# Fitting a nanobody to an Alba-like protein

The surface this nanobody covers is built around one helix of the target, an Alba-like DNA/RNA-binding protein from Aeropyrum. That helix mixes small hydrophobic side chains with acidic ones. Beside it lie part of a second helix and loops carrying both basic and hydrophobic residues.

Target sequence: MPQRGFIRVKDGVNPEDLAITLVVECKERGRVRLRAVGSEVCTLFESLRIAQETLGRQLKIQILDIKPNFSGPTRETEIVVEASLDE

Starting nanobody: EVQLVESGGGLVQAGGSLRLSCAASGSTLGGRYLRWYRQAPGKQRELVASINVLGDTKYVDSVKGRFTISRDNAENTLYLQMNSLKPEDTAVYYCWDVTLGGKLKEYWGQGTQVTVSS

Modelled complex:
């Protein structure tokens, strides 16, 4: 199945559990894209660190977008990241 | 070690429905990224559907709108609801689970036969 779009990191997900998805997607497609808002940004990067450890190699991590939210009630920043197997 | 056991297969007329189940014995499902694959006679095993820890689902185009993957965390069971079955859905269906234990470890069930008659 081709991957389209982004994995949206949800509140409360365990970083180790999410890392399984990241490892599989990286091994099968060479890359994975994630979107996180506010506190889930920490979960995103923790899961990427665990995925790197599991893969036994570093991932190339590229920030695709940062969207500060100045108008909403939560004012949470959104980040969009691509992680890939790259030499 | 972990053994995955599929059930719910059988013979069904075209247009009918079946619900497949998958559970782990000797341990719980890892349950964080689960898949159904199928293999028809003379063909390579193909991905049918997947569900990740976030609840995101993906399907091969030929089953979209007809098949639904789901899991029941309380029962630690993976399901595949198959509706509007067609003869081309005839295959052995396998569940797939994956865990981390220092390395990525994949687990496969032994399969359950689904046969759709015209």

All structures and binding changes here come from a model's predictions, not from measurements. Each trial makes its swaps on the running best, and numbering runs sequentially along each chain rather than by an antibody scheme. Residues belong to the nanobody, whose binding loops are CDR1, CDR2 and CDR3, unless marked as the target's.

## Trial 1: R32K/N52E/D56N/K58D

What happens when R32K/N52E/D56N/K58D rearranges the charged side chains of CDR1 and CDR2? Predicted binding is greatly improved, and this variant becomes the running best.

The model cannot place the starting nanobody reliably. Now Lys32 forms a salt bridge with target Asp17 and rests against target Ile20, Glu52 hydrogen-bonds to target Thr21, and Asp58 pairs with target Arg4 and Arg29. Asn56 only grazes the surface. An acid plausibly suits those arginines better than the old lysine, though no swap is tested alone.

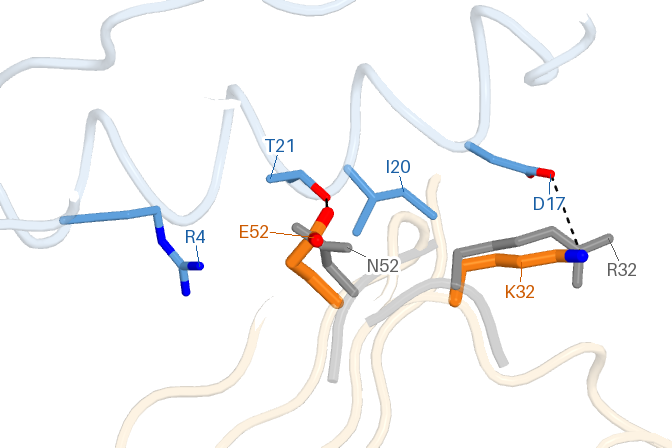
R32K/N52E, with old side chains in gray, new ones in orange, and target Arg4, Asp17, Ile20 and Thr21 in blue. Each close-up shows one of several predicted models, with close polar atoms joined by dashes; the text counts only contacts that most of the models share.

## Trial 2: S50A/L104Y

How does the design respond to S50A in CDR2 and L104Y in CDR3? Predicted affinity falls sharply, so neither is kept.

Ser50 lightly brushes target Arg4, while Leu104 lies against target Val23, Val24 and Lys27. The variant has no dependable placement. Tyrosine may be too bulky there, but the loss of serine's hydroxyl could also matter.

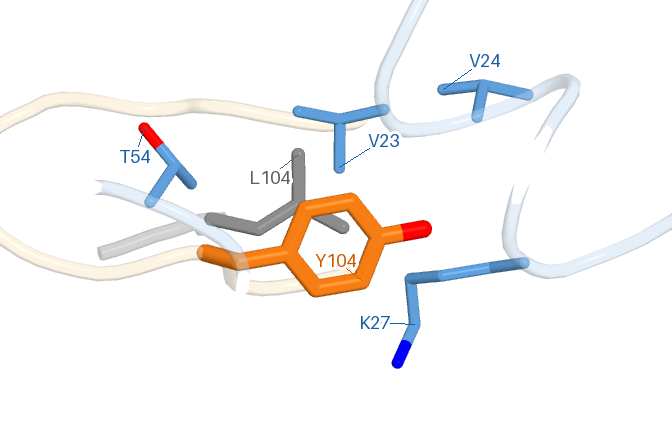
L104Y beside target Val23, Val24, Lys27 and Thr54.

## Trial 3: G31N/T99R

What comes of larger side chains in CDR1 and CDR3, through G31N/T99R? The modelled interface improves, and both swaps carry forward.

Neither old residue makes a lasting contact, and the new ones only skim the surface, Asn31 at target Asp17 and Arg99 at target Ile20. Elsewhere, Val53 gains packing and a backbone hydrogen bond with target Thr21, and Leu54 reaches target Ile7. Lys32 loses its packing, and Val53 leaves target Val13. The benefit may therefore be indirect, through a reseating of CDR2.

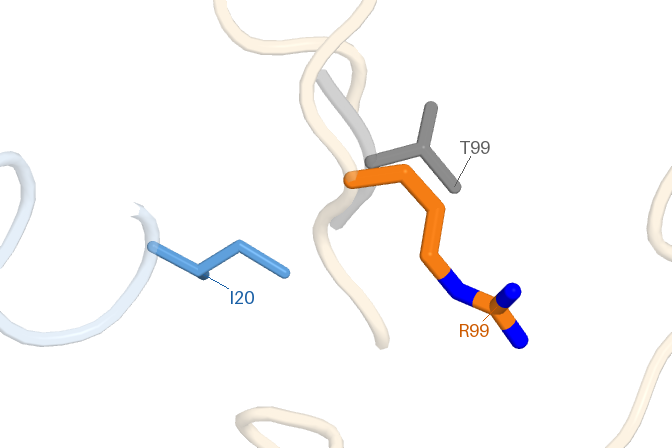
T99R near target Ile20.

## Trial 4: L29I/T57V/K103R/L104V

What do the modest swaps L29I/T57V/K103R/L104V, spread over all three loops, do? By the model, the nanobody is more likely to bind, and it becomes the running best.

Position 29 stays off the target, and positions 57 and 103 remain marginal. Val104 only brushes target Val23 and Lys27, where leucine sits snugly, while Leu100 gains packing on target Val23. The shorter valine may make room for Leu100, although its effect is not isolated.

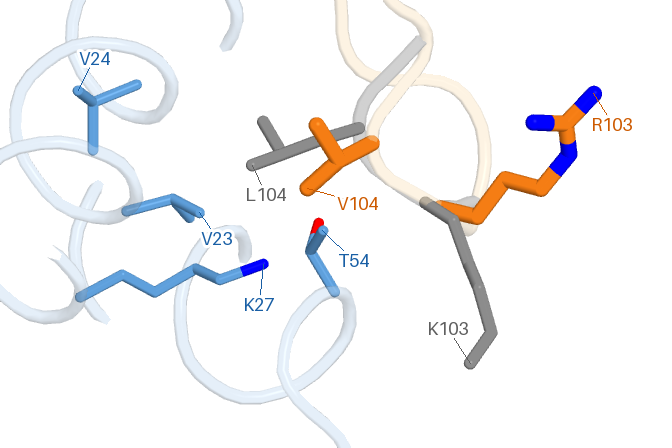
K103R/L104V with target Val23, Val24, Lys27 and Thr54.

## Trial 5: V53A/G101R

How does V53A in CDR2 fare alongside G101R in CDR3? Predicted binding is reduced, and the running best stands.

Ala53 retains the backbone hydrogen bond to target Thr21 but loses valine's packing against that residue. Position 101 makes no persistent contact either way, and Asn31 gains packing on target Asp17. The missing valine methyl groups are a reasonable, unproven explanation.

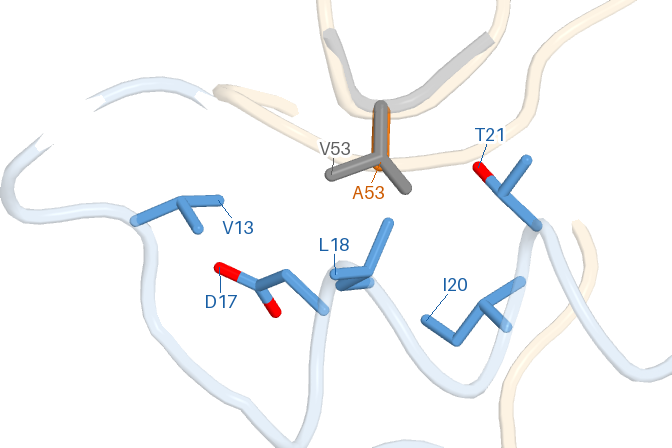
V53A among target Val13, Asp17, Leu18, Ile20 and Thr21.

## Trial 6: L100F/V104L

What follows when L100F/V104L enlarges two hydrophobic residues in CDR3? The modelled interface deteriorates badly, and the pair is dropped.

Leu100 nestles among target Ala19, Ile20, Val23 and Thr54, spanning both helices. Phenylalanine keeps only target Ile20 and Thr54, while Leu104 meets target Val23 and Thr54. Since earlier running bests carry Leu104, suspicion falls mainly on the rigid ring, which may fit this hollow poorly.

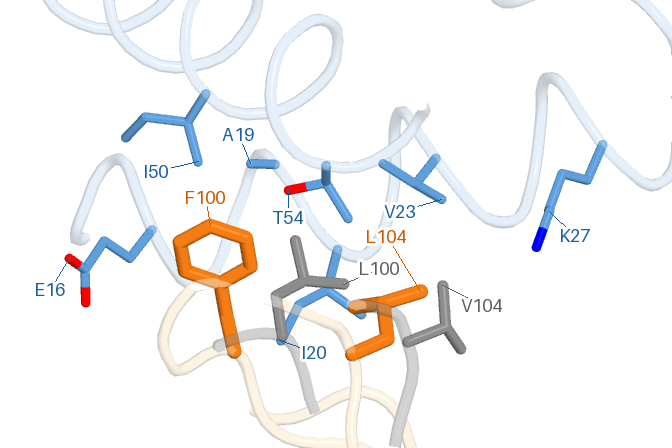
L100F/V104L with target Ala19, Ile20, Val23, Lys27 and Thr54.

## Trial 7: K32N/E52T/D58E/V98I

Where does K32N/E52T/D58E/V98I, touching every loop, take the design? It is far less likely to bind, by the model, and is set aside.

No reliable binding arrangement emerges. Asn32 lacks the charge that pairs Lys32 with target Asp17, and Thr52 has less reach than the glutamate bonded to target Thr21. Glu58 lengthens the acid facing target Arg4 and Arg29, while Val98 is peripheral. Several polar links may fail together.

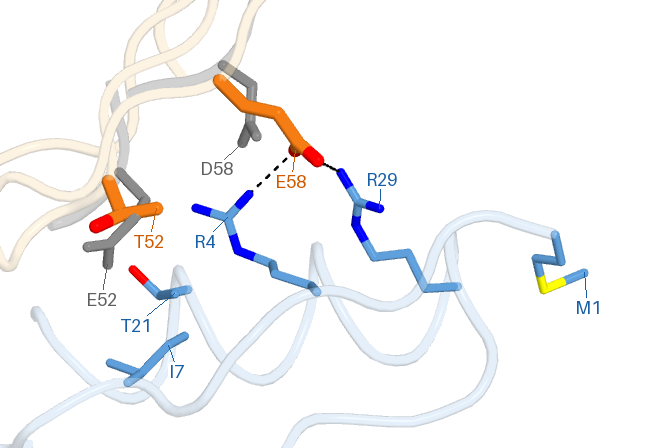
E52T/D58E near target Arg4, Thr21 and Arg29.

## Trial 8: K32Y/V53R/L54R/G102H

What is the effect of K32Y/V53R/L54R/G102H, which puts two arginines into CDR2? Predicted affinity falls steeply, leaving the running best in place.

Before the swaps, Leu54 lies among target Ile7, Lys10, Val13 and Leu18, and Val53 against target Asp17 and Thr21. Afterwards the model cannot settle on a placement. Long, charged side chains probably suit these close quarters poorly, and Tyr32 also gives up the charge for the salt bridge to target Asp17.

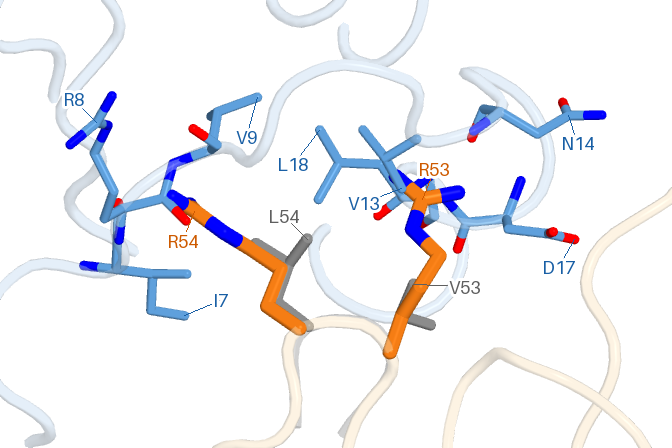
V53R/L54R laid onto the earlier design's pose, with target Ile7, Val13, Asp17 and Leu18.

## Trial 9: Y33W/R35G/E52D/V53T

How do CDR1 and CDR2 respond to Y33W/R35G/E52D/V53T? Predicted binding is greatly reduced, and nothing carries forward.

Tyr33 lies across target Ile20, Thr21 and Val24 and hydrogen-bonds to target Glu25, while Arg35 pairs with target Glu28. Tryptophan is larger and lacks the hydroxyl, and glycine cannot form a salt bridge. The other swaps alter two partners of target Thr21. With the variant's position uncertain, these possible causes cannot be separated.

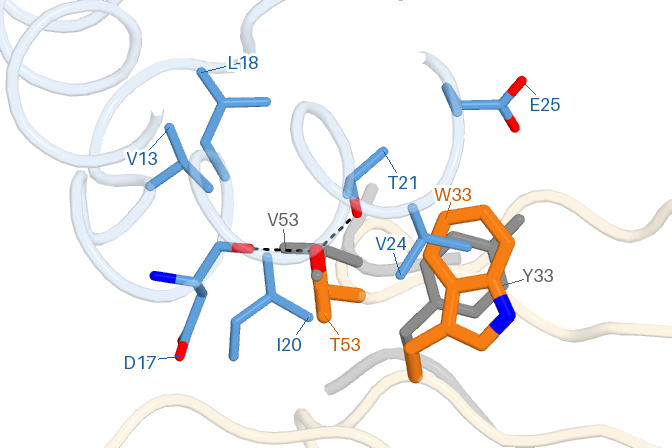
Y33W/V53T with target Asp17, Ile20, Thr21, Val24 and Glu25.

## Trial 10: Y33Q/L54I/V98I/L100Q

What happens with the glutamines and isoleucines of Y33Q/L54I/V98I/L100Q? The result is a large fall in predicted affinity, so the running best stays.

Tyr33 and Leu100 both cover target Ile20 and its hydrophobic neighbours, which polar glutamine probably does less well. Ile54 also changes the shape that fits between target Ile7 and Leu18. These inferences rest on the old contacts, since the variant has no trustworthy pose.

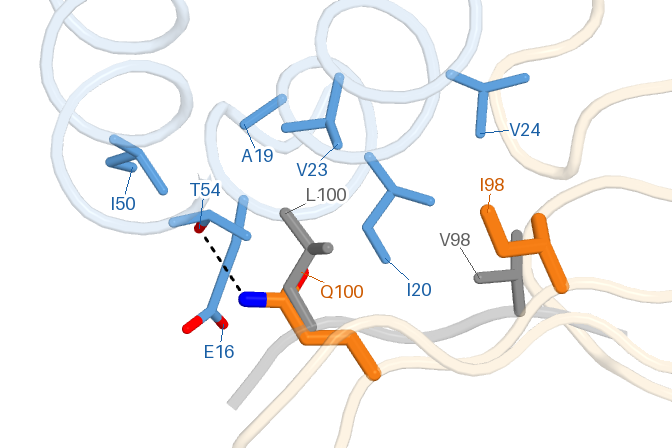
V98I/L100Q beside target Ala19, Ile20, Val23, Val24 and Thr54.

## Trial 11: L54Q/V98N

How do amides fare in CDR2 and CDR3, as L54Q/V98N? The modelled interface deteriorates severely, and both are discarded.

Gln54 adds hydrogen bonds to the backbone of target Arg8 and Lys10 but loses packing on target Ile7. Asn98 settles against target Val24. Meanwhile, Val53 loses its packing on target Thr21, and Asp58 its salt bridge to target Arg4. Polar groups must shed water to enter an interface, so the new bonds may not repay that cost and the lost contacts.

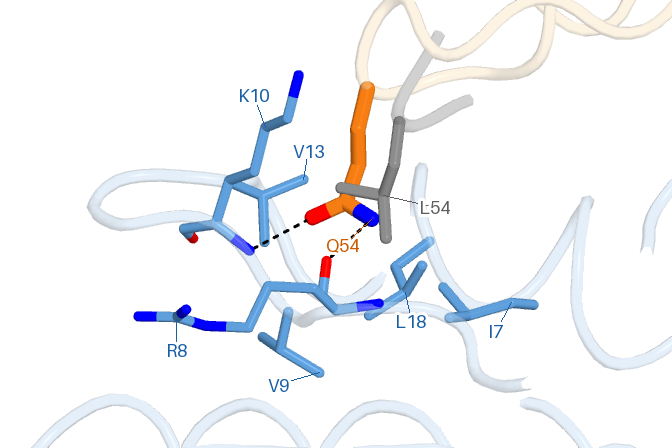
L54Q among target Ile7, Arg8, Lys10, Val13 and Leu18.

## Trial 12: K32Y/Y33H

What do the adjacent CDR1 swaps K32Y/Y33H do? By the model, binding becomes much less likely, and the running best is retained.

The variant finds no clear seat on the target. Tyr32 cannot reproduce lysine's salt bridge to target Asp17, and His33 offers a smaller ring that may not reach target Glu25. Either could loosen the loop's hold on the helix.

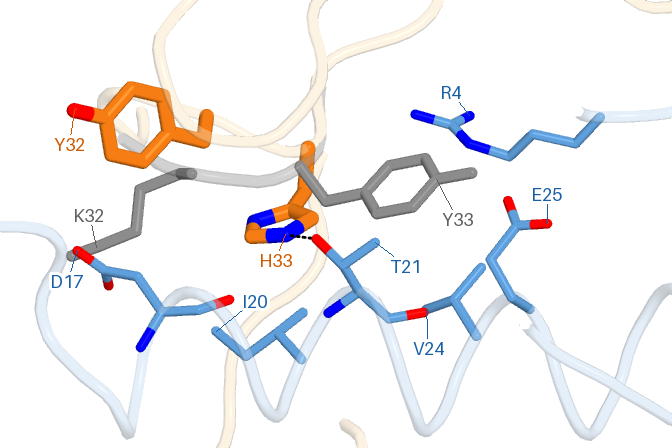
K32Y/Y33H with target Asp17, Ile20, Thr21, Val24 and Glu25.

## Trial 13: Y33Q/E52M/D58G/G102L

What results from Y33Q/E52M/D58G/G102L, distributed across the three loops? Predicted binding is strongly reduced, so these swaps are left behind.

They remove the ring lying on the target helix, the acid bonded to target Thr21, and the acid paired with target Arg4 and Arg29. Leu102 adds bulk where glycine just reaches target Thr54. The model gives no firm placement, plausibly because so many contacts change at once.

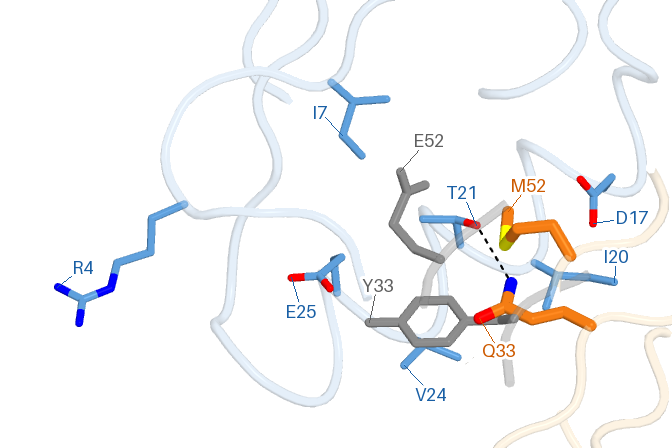
Y33Q/E52M near target Arg4, Ile20, Thr21, Val24 and Glu25.

## Trial 14: L54P/R99G

How does the nanobody take L54P in CDR2 with R99G in CDR3? Its predicted affinity falls a long way, and neither swap survives.

Besides its packing, Leu54 makes a backbone hydrogen bond to target Lys10. Proline constrains the backbone, lacks an amide hydrogen and has less reach. Arg99 hardly meets the target, but glycine could make CDR3 floppier. The variant's pose is too uncertain to confirm either idea.

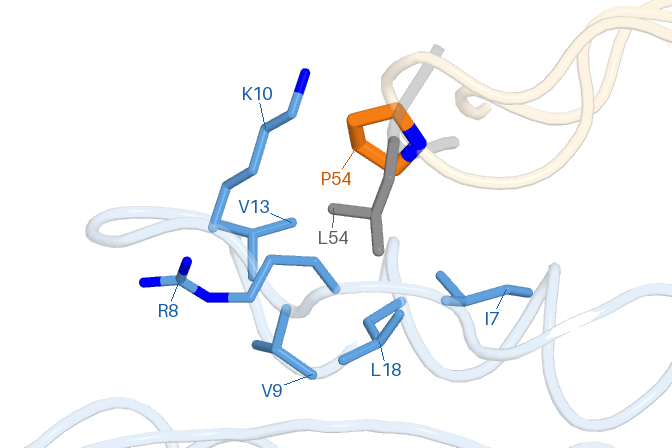
L54P laid onto the earlier design's pose, with target Ile7, Lys10, Val13 and Leu18.

## Trial 15: Y33H/L100I

What if Y33H/L100I exchanges one ring for another in CDR1 and leucine for its isomer in CDR3? The modelled interface deteriorates greatly, and the running best holds.

His33 keeps target Thr21 and Val24 but loses target Ile20 and the bond to target Glu25. Ile100 loses target Val23. Glu52 and Val53 both forfeit their hydrogen bonds to target Thr21, and Glu52 now pairs with target Arg4 while sitting near the like charge of target Glu25. Even similar side chains appear able to unsettle a neighbouring loop.

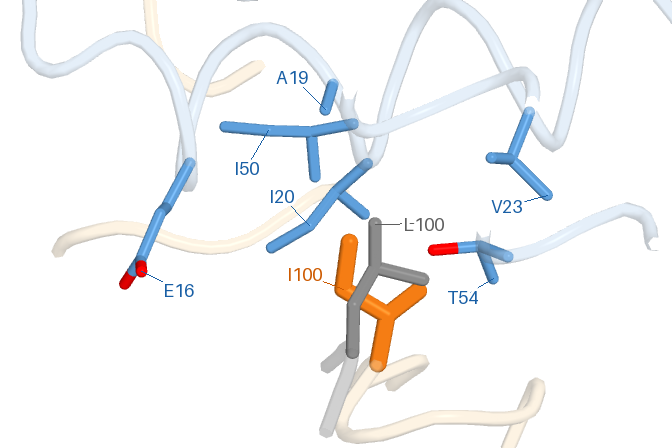
L100I among target Ala19, Ile20, Val23 and Thr54.

## Trial 16: G30K/R35K

What comes of placing two lysines in CDR1 with G30K/R35K? Predicted affinity rises, making this the running best.

Lys35 preserves the salt bridge to target Glu28, and Lys30 grazes target Asp17, where glycine has no stable contact. New packing joins Asn31 to target Asp17, Tyr33 to target Glu25 and Val53 to target Ile20, although Asp58 loses its bridge to target Arg4. Extra positive charge near the acidic helix may help, as may the closer fit.

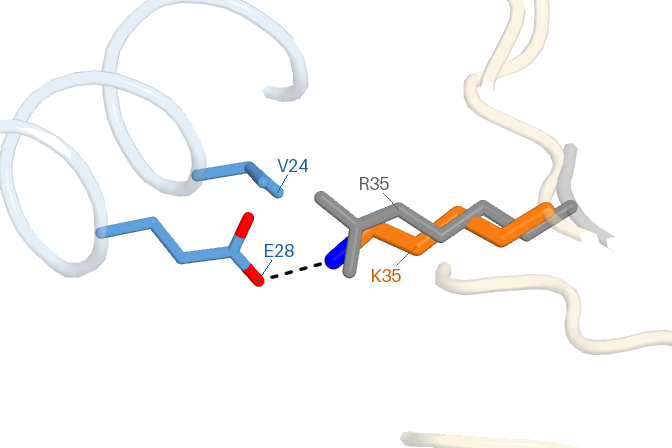
R35K beside target Val24 and Glu28.

## Trial 17: S50W/E52D/L54F/R99K

How does S50W/E52D/L54F/R99K, mostly in CDR2, turn out? The variant is far less likely to bind, by the model, and is not adopted.

It cannot be positioned with confidence. Phe54 may crowd the site leucine fills between target Ile7 and Leu18, and Asp52 may fall short of target Thr21. Trp50 adds considerable bulk near target Arg4, while Lys99 keeps the charge of a marginal contact.

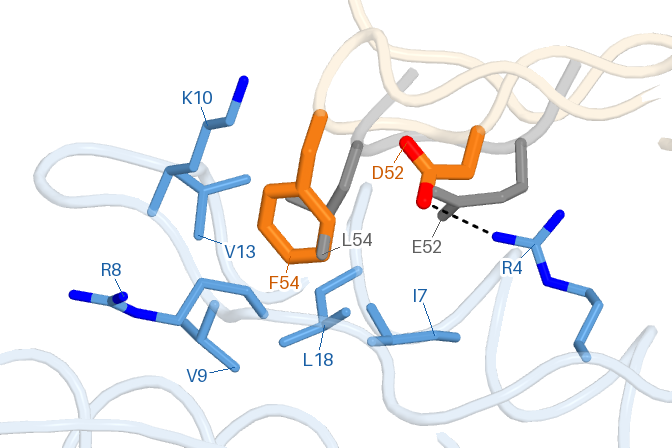
E52D/L54F with target Arg4, Ile7, Lys10, Val13 and Leu18.

## The swaps taken together

The overall best is the design from trial 16, carrying L29I/G30K/G31N/R32K/R35K/N52E/D56N/T57V/K58D/T99R/K103R/L104V. Its predicted binding is greatly improved over the start, and the model is confident of its interface.

Final nanobody: EVQLVESGGGLVQAGGSLRLSCAASGSTIKNKYLKWYRQAPGKQRELVASIEVLGNVDYVDSVKGRFTISRDNAENTLYLQMNSLKPEDTAVYYCWDVRLGGRVKEYWGQGTQVTVSS

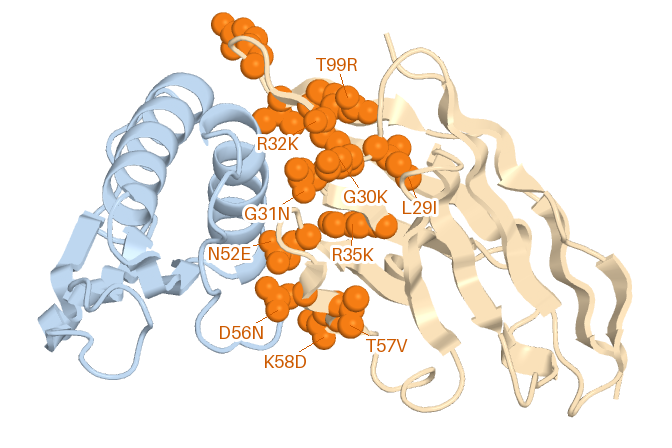
The whole final complex, with the target pale blue, the nanobody pale orange and side chains that differ from the start as orange spheres.

## What this target wants

The predictions favor closely fitted nonpolar contacts: Leu54 against target Ile7, Val13 and Leu18, Leu100 between the two helices, and Val53 beside target Thr21. Tyr33 supplies both a ring to cover the helix and a hydrogen bond to target Glu25. Framework Leu47, never varied, rests on target Met1.

Around these, the model favors complementary polar groups: lysines at 32 and 35 for target Asp17 and Glu28, glutamate at 52 for target Thr21, and aspartate at 58 for target Arg29.

Because the swaps always come in groups, each preference is an inference. Still, every variant that replaces Tyr33, Val53, Leu54, Leu100 or an established Glu52 is predicted to bind less well. The predictions favor keeping those shapes and the matched charges, and avoiding aromatic, polar or differently branched substitutes for the two leucines.